# Reading the interface between a nanobody and ClpS

The target is the ATP-dependent Clp protease adaptor ClpS from Acuticoccus: MTTDTTATPELKTATKPKAERPKLHKVLLLNDDYTPREFVVRVLKAVFRIGGETAHTIMMTAHQKGACVVSVYPAQVAETKANEANAMAQDAGHPLQFTTEPEE

The starting binder is a nanobody of 125 residues: QVQLVETGGGLVQAGGSLRLSCAASGRTFSSYPMAWFRQAPGTEREFVALINPDGSAYYADSVKGRFVISRDNDKNMAYLQMNSLKSEDTAIYYCGAIPIRPRGRGVYEILKLYWGQGTQVTVSS

The predicted pose of the binder on its target:
Amino acid sequence: MTTDTTATPELKTATKPKAERPKLHKVLLLNDDYTPREFVVRVLKAVFRIGGETAHTIMMTAHQKGACVVSVYPAQVAETKANEANAMAQDAGHPLQFTTEPEE
Amino acid sequence: QVQLVETGGGLVQAGGSLRLSCAASGRTFSSYPMAWFRQAPGTEREFVALINPDGSAYYADSVKGRFVISRDNDKNMAYLQMNSLKSEDTAIYYCGAIPIRPRGRGVYEILKLYWGQGTQVTVSS
Repeated sequence: MTTDTTATPELKTATKPKAERPKLHKVLLLNDDYTPREFVVRVLKAVFRIGGETAHTIMMTAHQKGACVVSVYPAQVAETKANEANAMAQDAGHPLQFTTEPEE
Repeated sequence: QVQLVETGGGLVQAGGSLRLSCAASGRTFSSYPMAWFRQAPGTEREFVALINPDGSAYYADSVKGRFVISRDNDKNMAYLQMNSLKSEDTAIYYCGAIPIRPRGRGVYEILKLYWGQGTQVTVSS
């Protein structure tokens, strides 16, 4: 796992060349048997701006298959979104979890 | 591309039954999960039932025990048998096809959602 281990205290605009392709990461929704389905859909809509039908389908797919891809972003954005979604779940007392991993 | 056409909707008395059909066109029907969603006026589209290619099925709590989803892969058909209908079941019912791709280790990705035009079910008291 090479997702940013961003302990770097002063991370500004990276010095990477402007032409370099940003590394893409998937955000994954992991199934759990306890989080209410309505709550999962609400998080998907609020954090990831996913339409209701797609959000329901992602939630059901994760429930049935174990995990479903939510969306793909540059690595830092993916981490930020996953952290935001996980914080919402934590604040509501649910075990719902989102993770990230490299696109390929 | 997949095209979906729902039939079998209509007016029925509470306690009655209806069977909805969904005809799918496309070469890969047998590999897609199929689903039914419904939408009552003023509400968001609500999940009703889903059936996997292997025949395993899942239901919303509100319909469990009353509705049965099934499929016929040879005819490219999905069905929703609706029993013990209630006024709350009144809605437009949409058939959906959900191509998904495995990404390994139990992770799946939704490629696209296909929806039919819907069929009206009205349950009168």

The site on ClpS combines a helical surface, including Glu53, Thr57, Met60 and Gln64, with a strand running through Ala67, Cys68 and Val69. The binder meets it with framework residues and two of its variable loops, CDR2 and CDR3. Numbering is sequential along each chain and follows no antibody scheme.

Every structure here is predicted, and every effect comes from comparing computed interfaces, with nothing measured. Each variant is made from the best design so far, called the working design, and judged against it.

## 1. I98G

Binder Ile98, in CDR3, rests against target Thr57. Following I98G, the complex is predicted to be far less stable. The variant has no reliable pose, so its contacts cannot be read. Glycine removes the whole side chain, which probably leaves a gap over the helix and loosens the base of the loop.

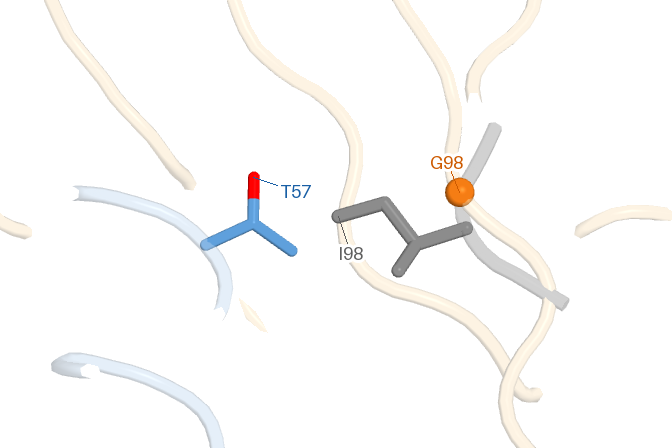
I98G beside target Thr57, with the old side chain in gray, the new residue in orange and the target's residues in blue. These views use one predicted model apiece and draw its polar contacts as dashes; some don't hold up in repeat predictions, and the text doesn't count them.

## 2. E109I

Binder Glu109, also in CDR3, lies against target Val69. The predicted outcome of E109I is a strongly destabilized complex, with no dependable placement of the binder. Isoleucine might seem a natural neighbor for valine, but glutamate's charge or unbranched stem may matter to the loop. The contacts alone do not explain the loss.

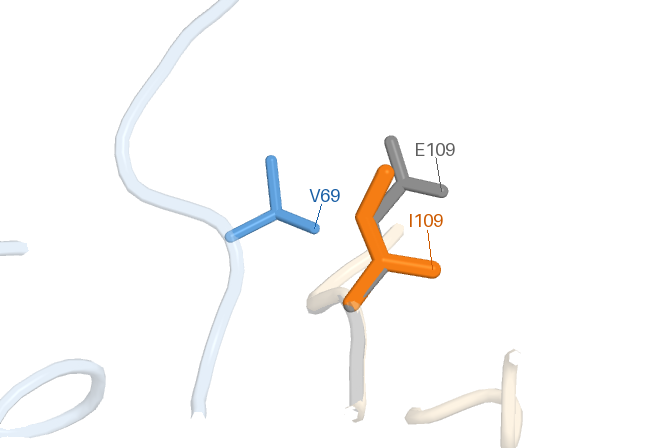
E109I beside target Val69.

## 3. G106A + Y108E

Binder Gly106 and Tyr108 both form backbone hydrogen bonds with target Ala67; Tyr108 also bonds to the Val69 backbone and leans on Lys65. The CDR3 pair G106A + Y108E greatly weakens predicted binding, and no trustworthy pose emerges. Losing the aromatic ring against lysine could unsettle the strand pairing, although either substitution may be responsible.

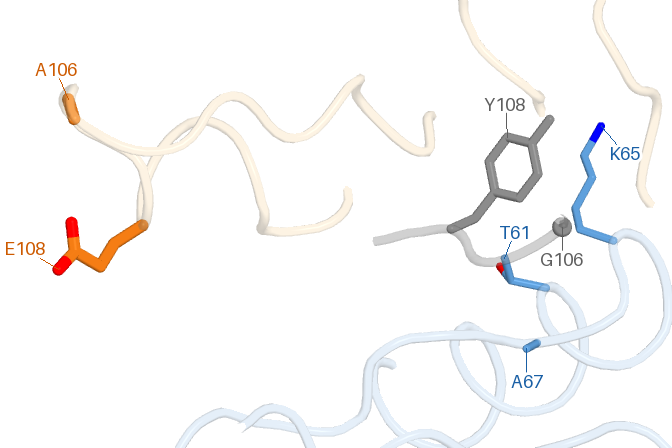
G106A + Y108E laid onto the earlier design's pose, with target Thr61, Lys65 and Ala67.

## 4. V107G + E109Q

Binder Val107 touches target Leu28 and Ala67, while Glu109 touches target Val69. With V107G + E109Q in place, the target is predicted to be engaged far worse than by the working design. The pose is uncertain. Glycine plausibly gives up hydrophobic packing and strand rigidity, but removing the charge at 109 may also contribute.

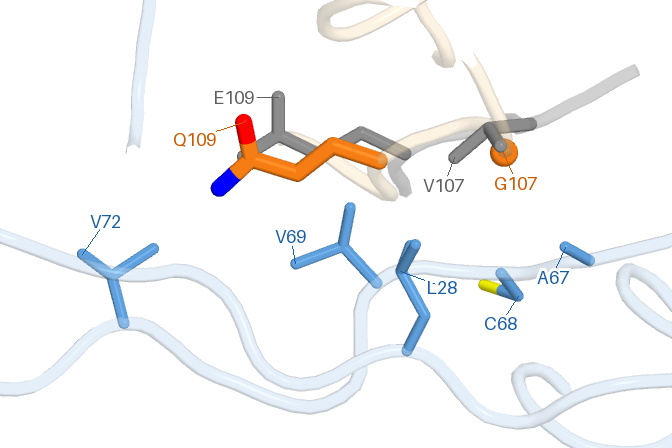
V107G + E109Q among target Leu28, Ala67, Cys68, Val69 and Val72.

## 5. N52L + L113R

Binder Asn52, in CDR2, only grazes target Gln64 and Lys65; Leu113, in CDR3, sits on target Glu53, Thr54 and Thr57. Following N52L + L113R, the modelled complex is less stable.

Leu52 now contacts target Met60 and Gln64, and Arg113 trades leucine's packing for a hydrogen bond to Thr54. Binder Leu50 gains contact with target Met60, and binder Ile100 with Thr61 and Lys65. However, binder Glu44 loses its salt bridge to Lys45, and binder Tyr58 leaves Gln64. The losses apparently outweigh the gains, though neither substitution can be singled out.

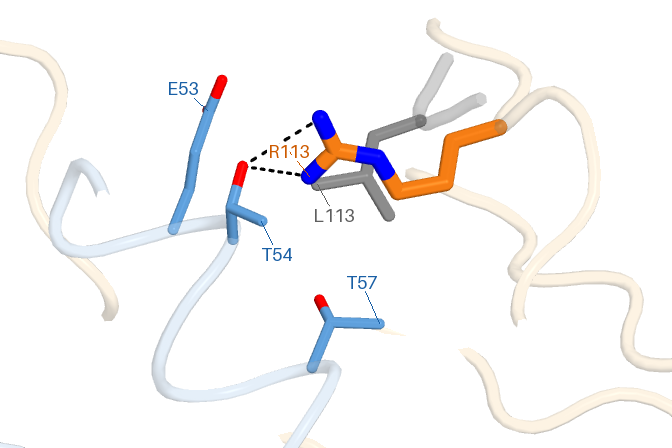
L113R with target Glu53, Thr54 and Thr57.

## 6. Y59D

Binder Tyr59, in CDR2, makes only glancing contact with target Arg37. The computed outcome of Y59D is an essentially unchanged complex, so the working design keeps tyrosine. Asp59 is just as marginal a neighbor, probably too peripheral to form a useful salt bridge with the arginine.

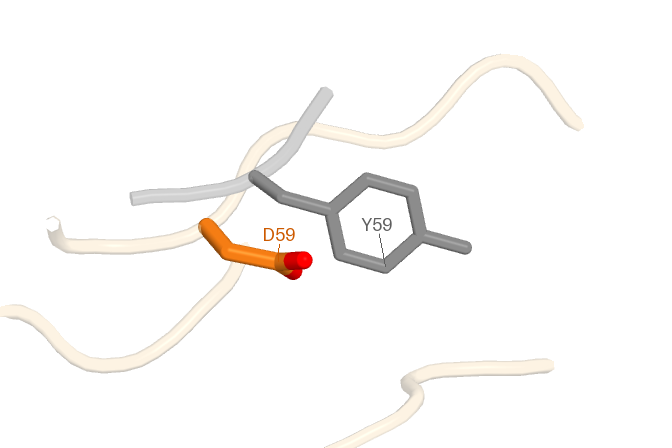
Y59D, with no target residue close enough to be drawn.

## 7. Y58I

Binder Tyr58 lies against target Gln64. The CDR2 substitution Y58I leaves predicted binding about as it is and is not carried forward. Ile58 keeps the Gln64 contact, suggesting that this packing does not require a ring. Elsewhere, binder Lys64 comes near the likewise positive target Arg37, without an evident net cost.

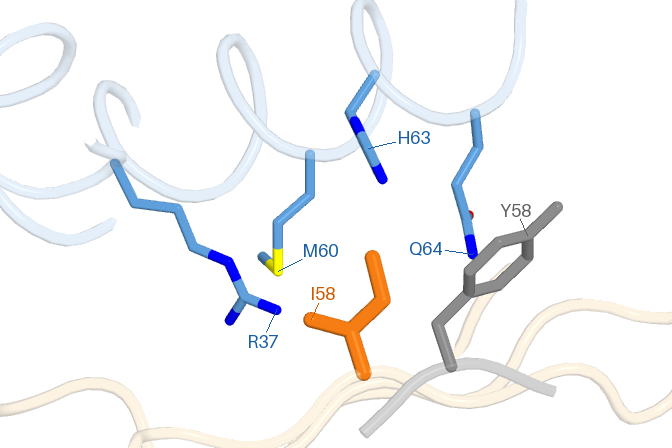
Y58I with target Arg37, Met60, His63 and Gln64.

## 8. N52E + Y108I

Binder Asn52 brushes target Gln64 and Lys65, while Tyr108 rests on that lysine and pairs with the target strand. With N52E + Y108I in place, modelled engagement is far worse than for the working design, and the binder cannot be placed reliably. Loss of Tyr108 is shared with variant 3, which hints that the ring matters, but both cases include a second substitution.

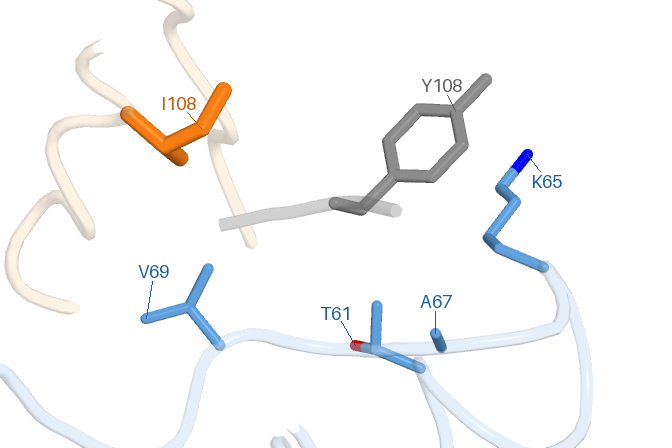
Y108I laid onto the earlier design's pose, with target Thr61, Lys65, Ala67 and Val69.

## 9. G106R

Binder Gly106 holds target Ala67 through a hydrogen bond between backbones. Following G106R, the complex is predicted to be more stable, and this variant becomes the working design.

Arg106 preserves that bond and adds packing against target Lys65 and Gly66. Binder Arg103 also gains contact with target Val69, while Val107 loses target Ala67 and Leu113 loses target Thr54 and Thr57. The long arginine side chain probably helps by covering surface that glycine cannot reach.

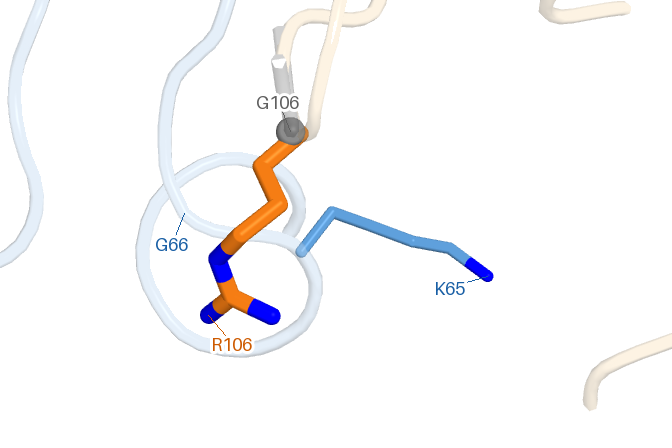
G106R beside target Lys65 and Gly66.

## 10. Y58H + I110N

In the working design, binder Tyr58 touches target Met60, His63 and Gln64, and Ile110 nestles among target Thr57, Ile58 and Cys68. The predicted outcome of Y58H + I110N is severe destabilization.

The pose shifts, His58 keeps only Met60, and binder Leu113 leaves target Glu53. Asn110 forms hydrogen bonds with target Thr57 and Thr61. These may poorly replace nonpolar packing, since polar groups must shed water to make them, though His58 could share the blame.

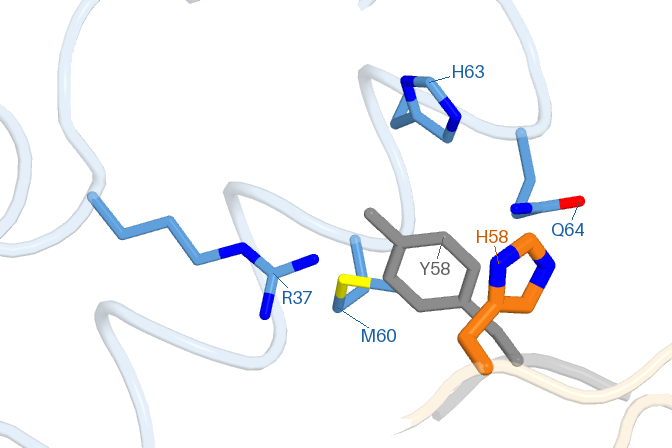
Y58H with target Arg37, Met60, His63 and Gln64.

## 11. S56R

Binder Ser56 has no persistent contact with the target. The CDR2 substitution S56R strengthens predicted binding and joins G106R in the working design. Arg56 finds no lasting partner either, and binder Phe37 loses its contact with target His56. The contacts do not account for this gain.

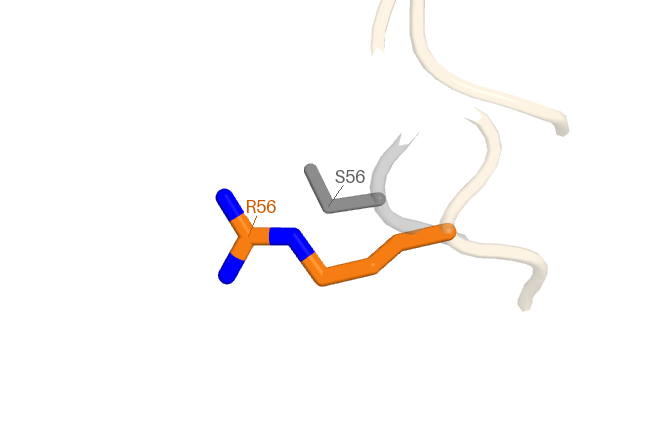
S56R, with no target residue near enough to be shown.

## 12. Y59K + L113Y

Binder Tyr59 skims target Arg37, and Leu113 now rests on target Glu53 alone. With Y59K + L113Y in place, the target is expected to be engaged far worse than by the working design. No credible pose results. Tyrosine may be too bulky at 113, or lysine may be repelled by Arg37; this pair cannot separate the two.

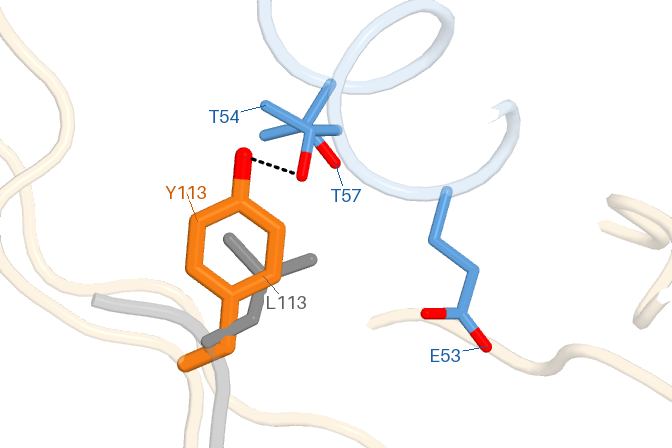
L113Y with target Glu53, Thr54 and Thr57.

## 13. L113F

Binder Leu113, against target Glu53, now changes on its own. Following L113F, the computed complex is far less stable. Phe113 touches target Glu53, Thr54 and Thr57, so broader contact is no guarantee of a better fit. A rigid ring may sit awkwardly on this helix, and a size limit would also fit the variants carrying arginine or tyrosine here.

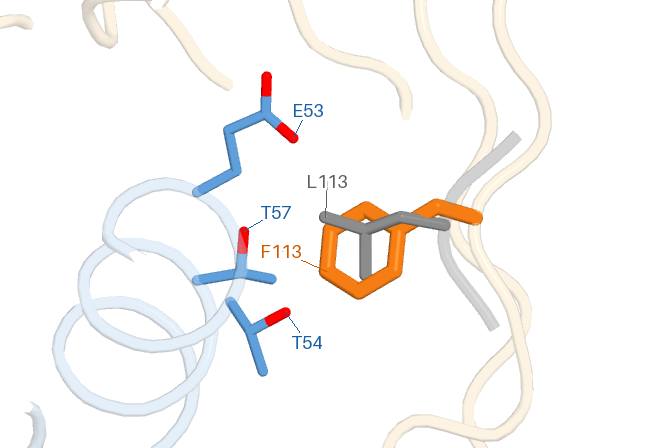
L113F with target Glu53, Thr54 and Thr57.

## 14. I110E

Binder Ile110 fills the space by target Thr57, Ile58 and Cys68. The predicted outcome of I110E is a greatly destabilized complex with no well-defined pose. Burying a carboxylate in this largely nonpolar recess is probably costly, in keeping with the variant that places polar asparagine here.

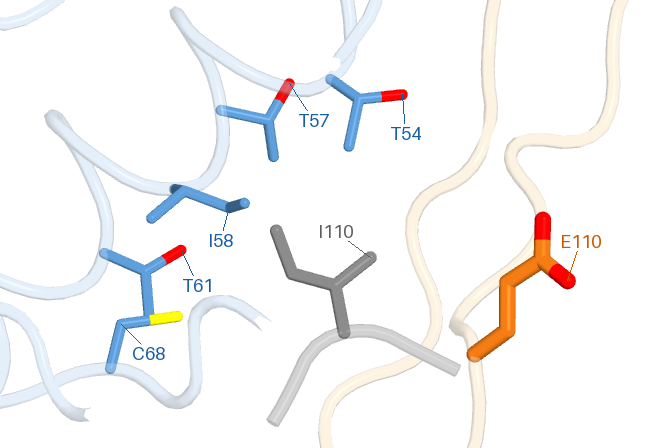
I110E laid onto the earlier design's pose, with target Thr54, Thr57, Ile58, Thr61 and Cys68.

## 15. T28G + I110V

Binder Thr28, in the CDR1 loop, has no regular target partner, whereas Ile110 contacts target Thr57, Ile58 and Cys68. The two-loop change T28G + I110V strengthens predicted binding, and both substitutions enter the working design.

Val110 keeps target Thr57 and Ile58 and exchanges Cys68 for Thr61, which binder Ile100 now also touches. Gly28 still lacks a partner. A smaller nonpolar side chain may let CDR3 settle against the helix, but an indirect effect of T28G cannot be excluded.

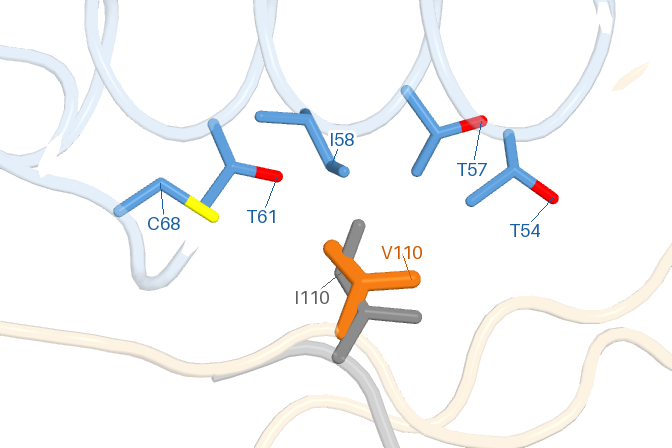
I110V with target Thr54, Thr57, Ile58, Thr61 and Cys68.

## 16. L50P

Binder Leu50, in CDR2, scarcely reaches target Gln64. With L50P in place, predicted engagement is far worse than for the working design. Pro50 does contact target Met60, so the cause may lie within the binder: proline restricts the backbone and lacks an amide hydrogen, which could distort the strand supporting CDR2.

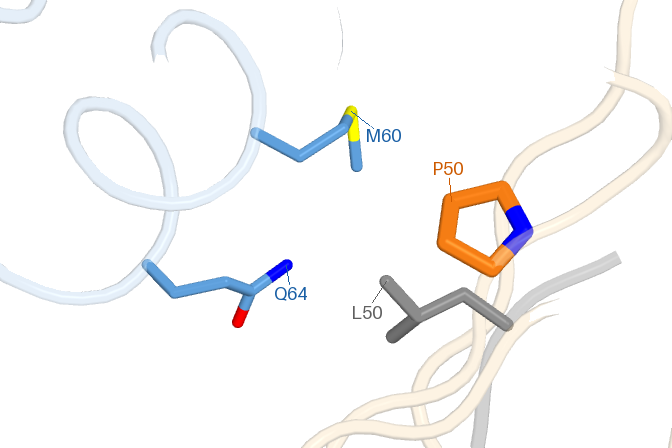
L50P with target Met60 and Gln64.

## What this target wants from a binder

The best design overall carries T28G + S56R + G106R + I110V and is predicted to bind far better than the start, with a confidently modelled interface.

Its sequence is: QVQLVETGGGLVQAGGSLRLSCAASGRGFSSYPMAWFRQAPGTEREFVALINPDGRAYYADSVKGRFVISRDNDKNMAYLQMNSLKSEDTAIYYCGAIPIRPRGRRVYEVLKLYWGQGTQVTVSS

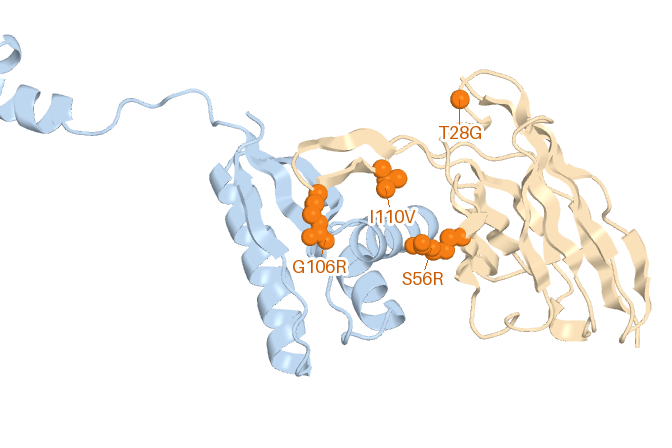
The whole final complex, with the target in pale blue, the binder in pale orange and the side chains that differ from the start as orange spheres.

The predictions favor a CDR3 whose backbone pairs with target Ala67 and Val69 through binder positions 106 and 108. Arginine is preferred to glycine at 106, and glutamate to isoleucine at 109. Nonpolar Val107 against target Leu28 and aromatic Tyr108 against target Lys65 look worth keeping, though neither is changed alone.

Along the helix, the predictions favor aliphatic side chains of moderate size: binder Ile98, Leu113, and valine or isoleucine at 110. Around these, the final model has salt bridges from binder Glu44, Arg45 and Arg103 to target Lys45, Glu53 and Glu103, respectively, plus framework packing by Phe37, Phe47 and Trp115. No variant tests those residues.

At the margin, the binder tolerates isoleucine at 58 and aspartate at 59, and benefits from arginine at 56 for reasons that remain unclear. The predictions disfavor glycine at 98, proline at 50, an aromatic ring at 113, and a negative charge, or probably any strongly polar side chain, at 110.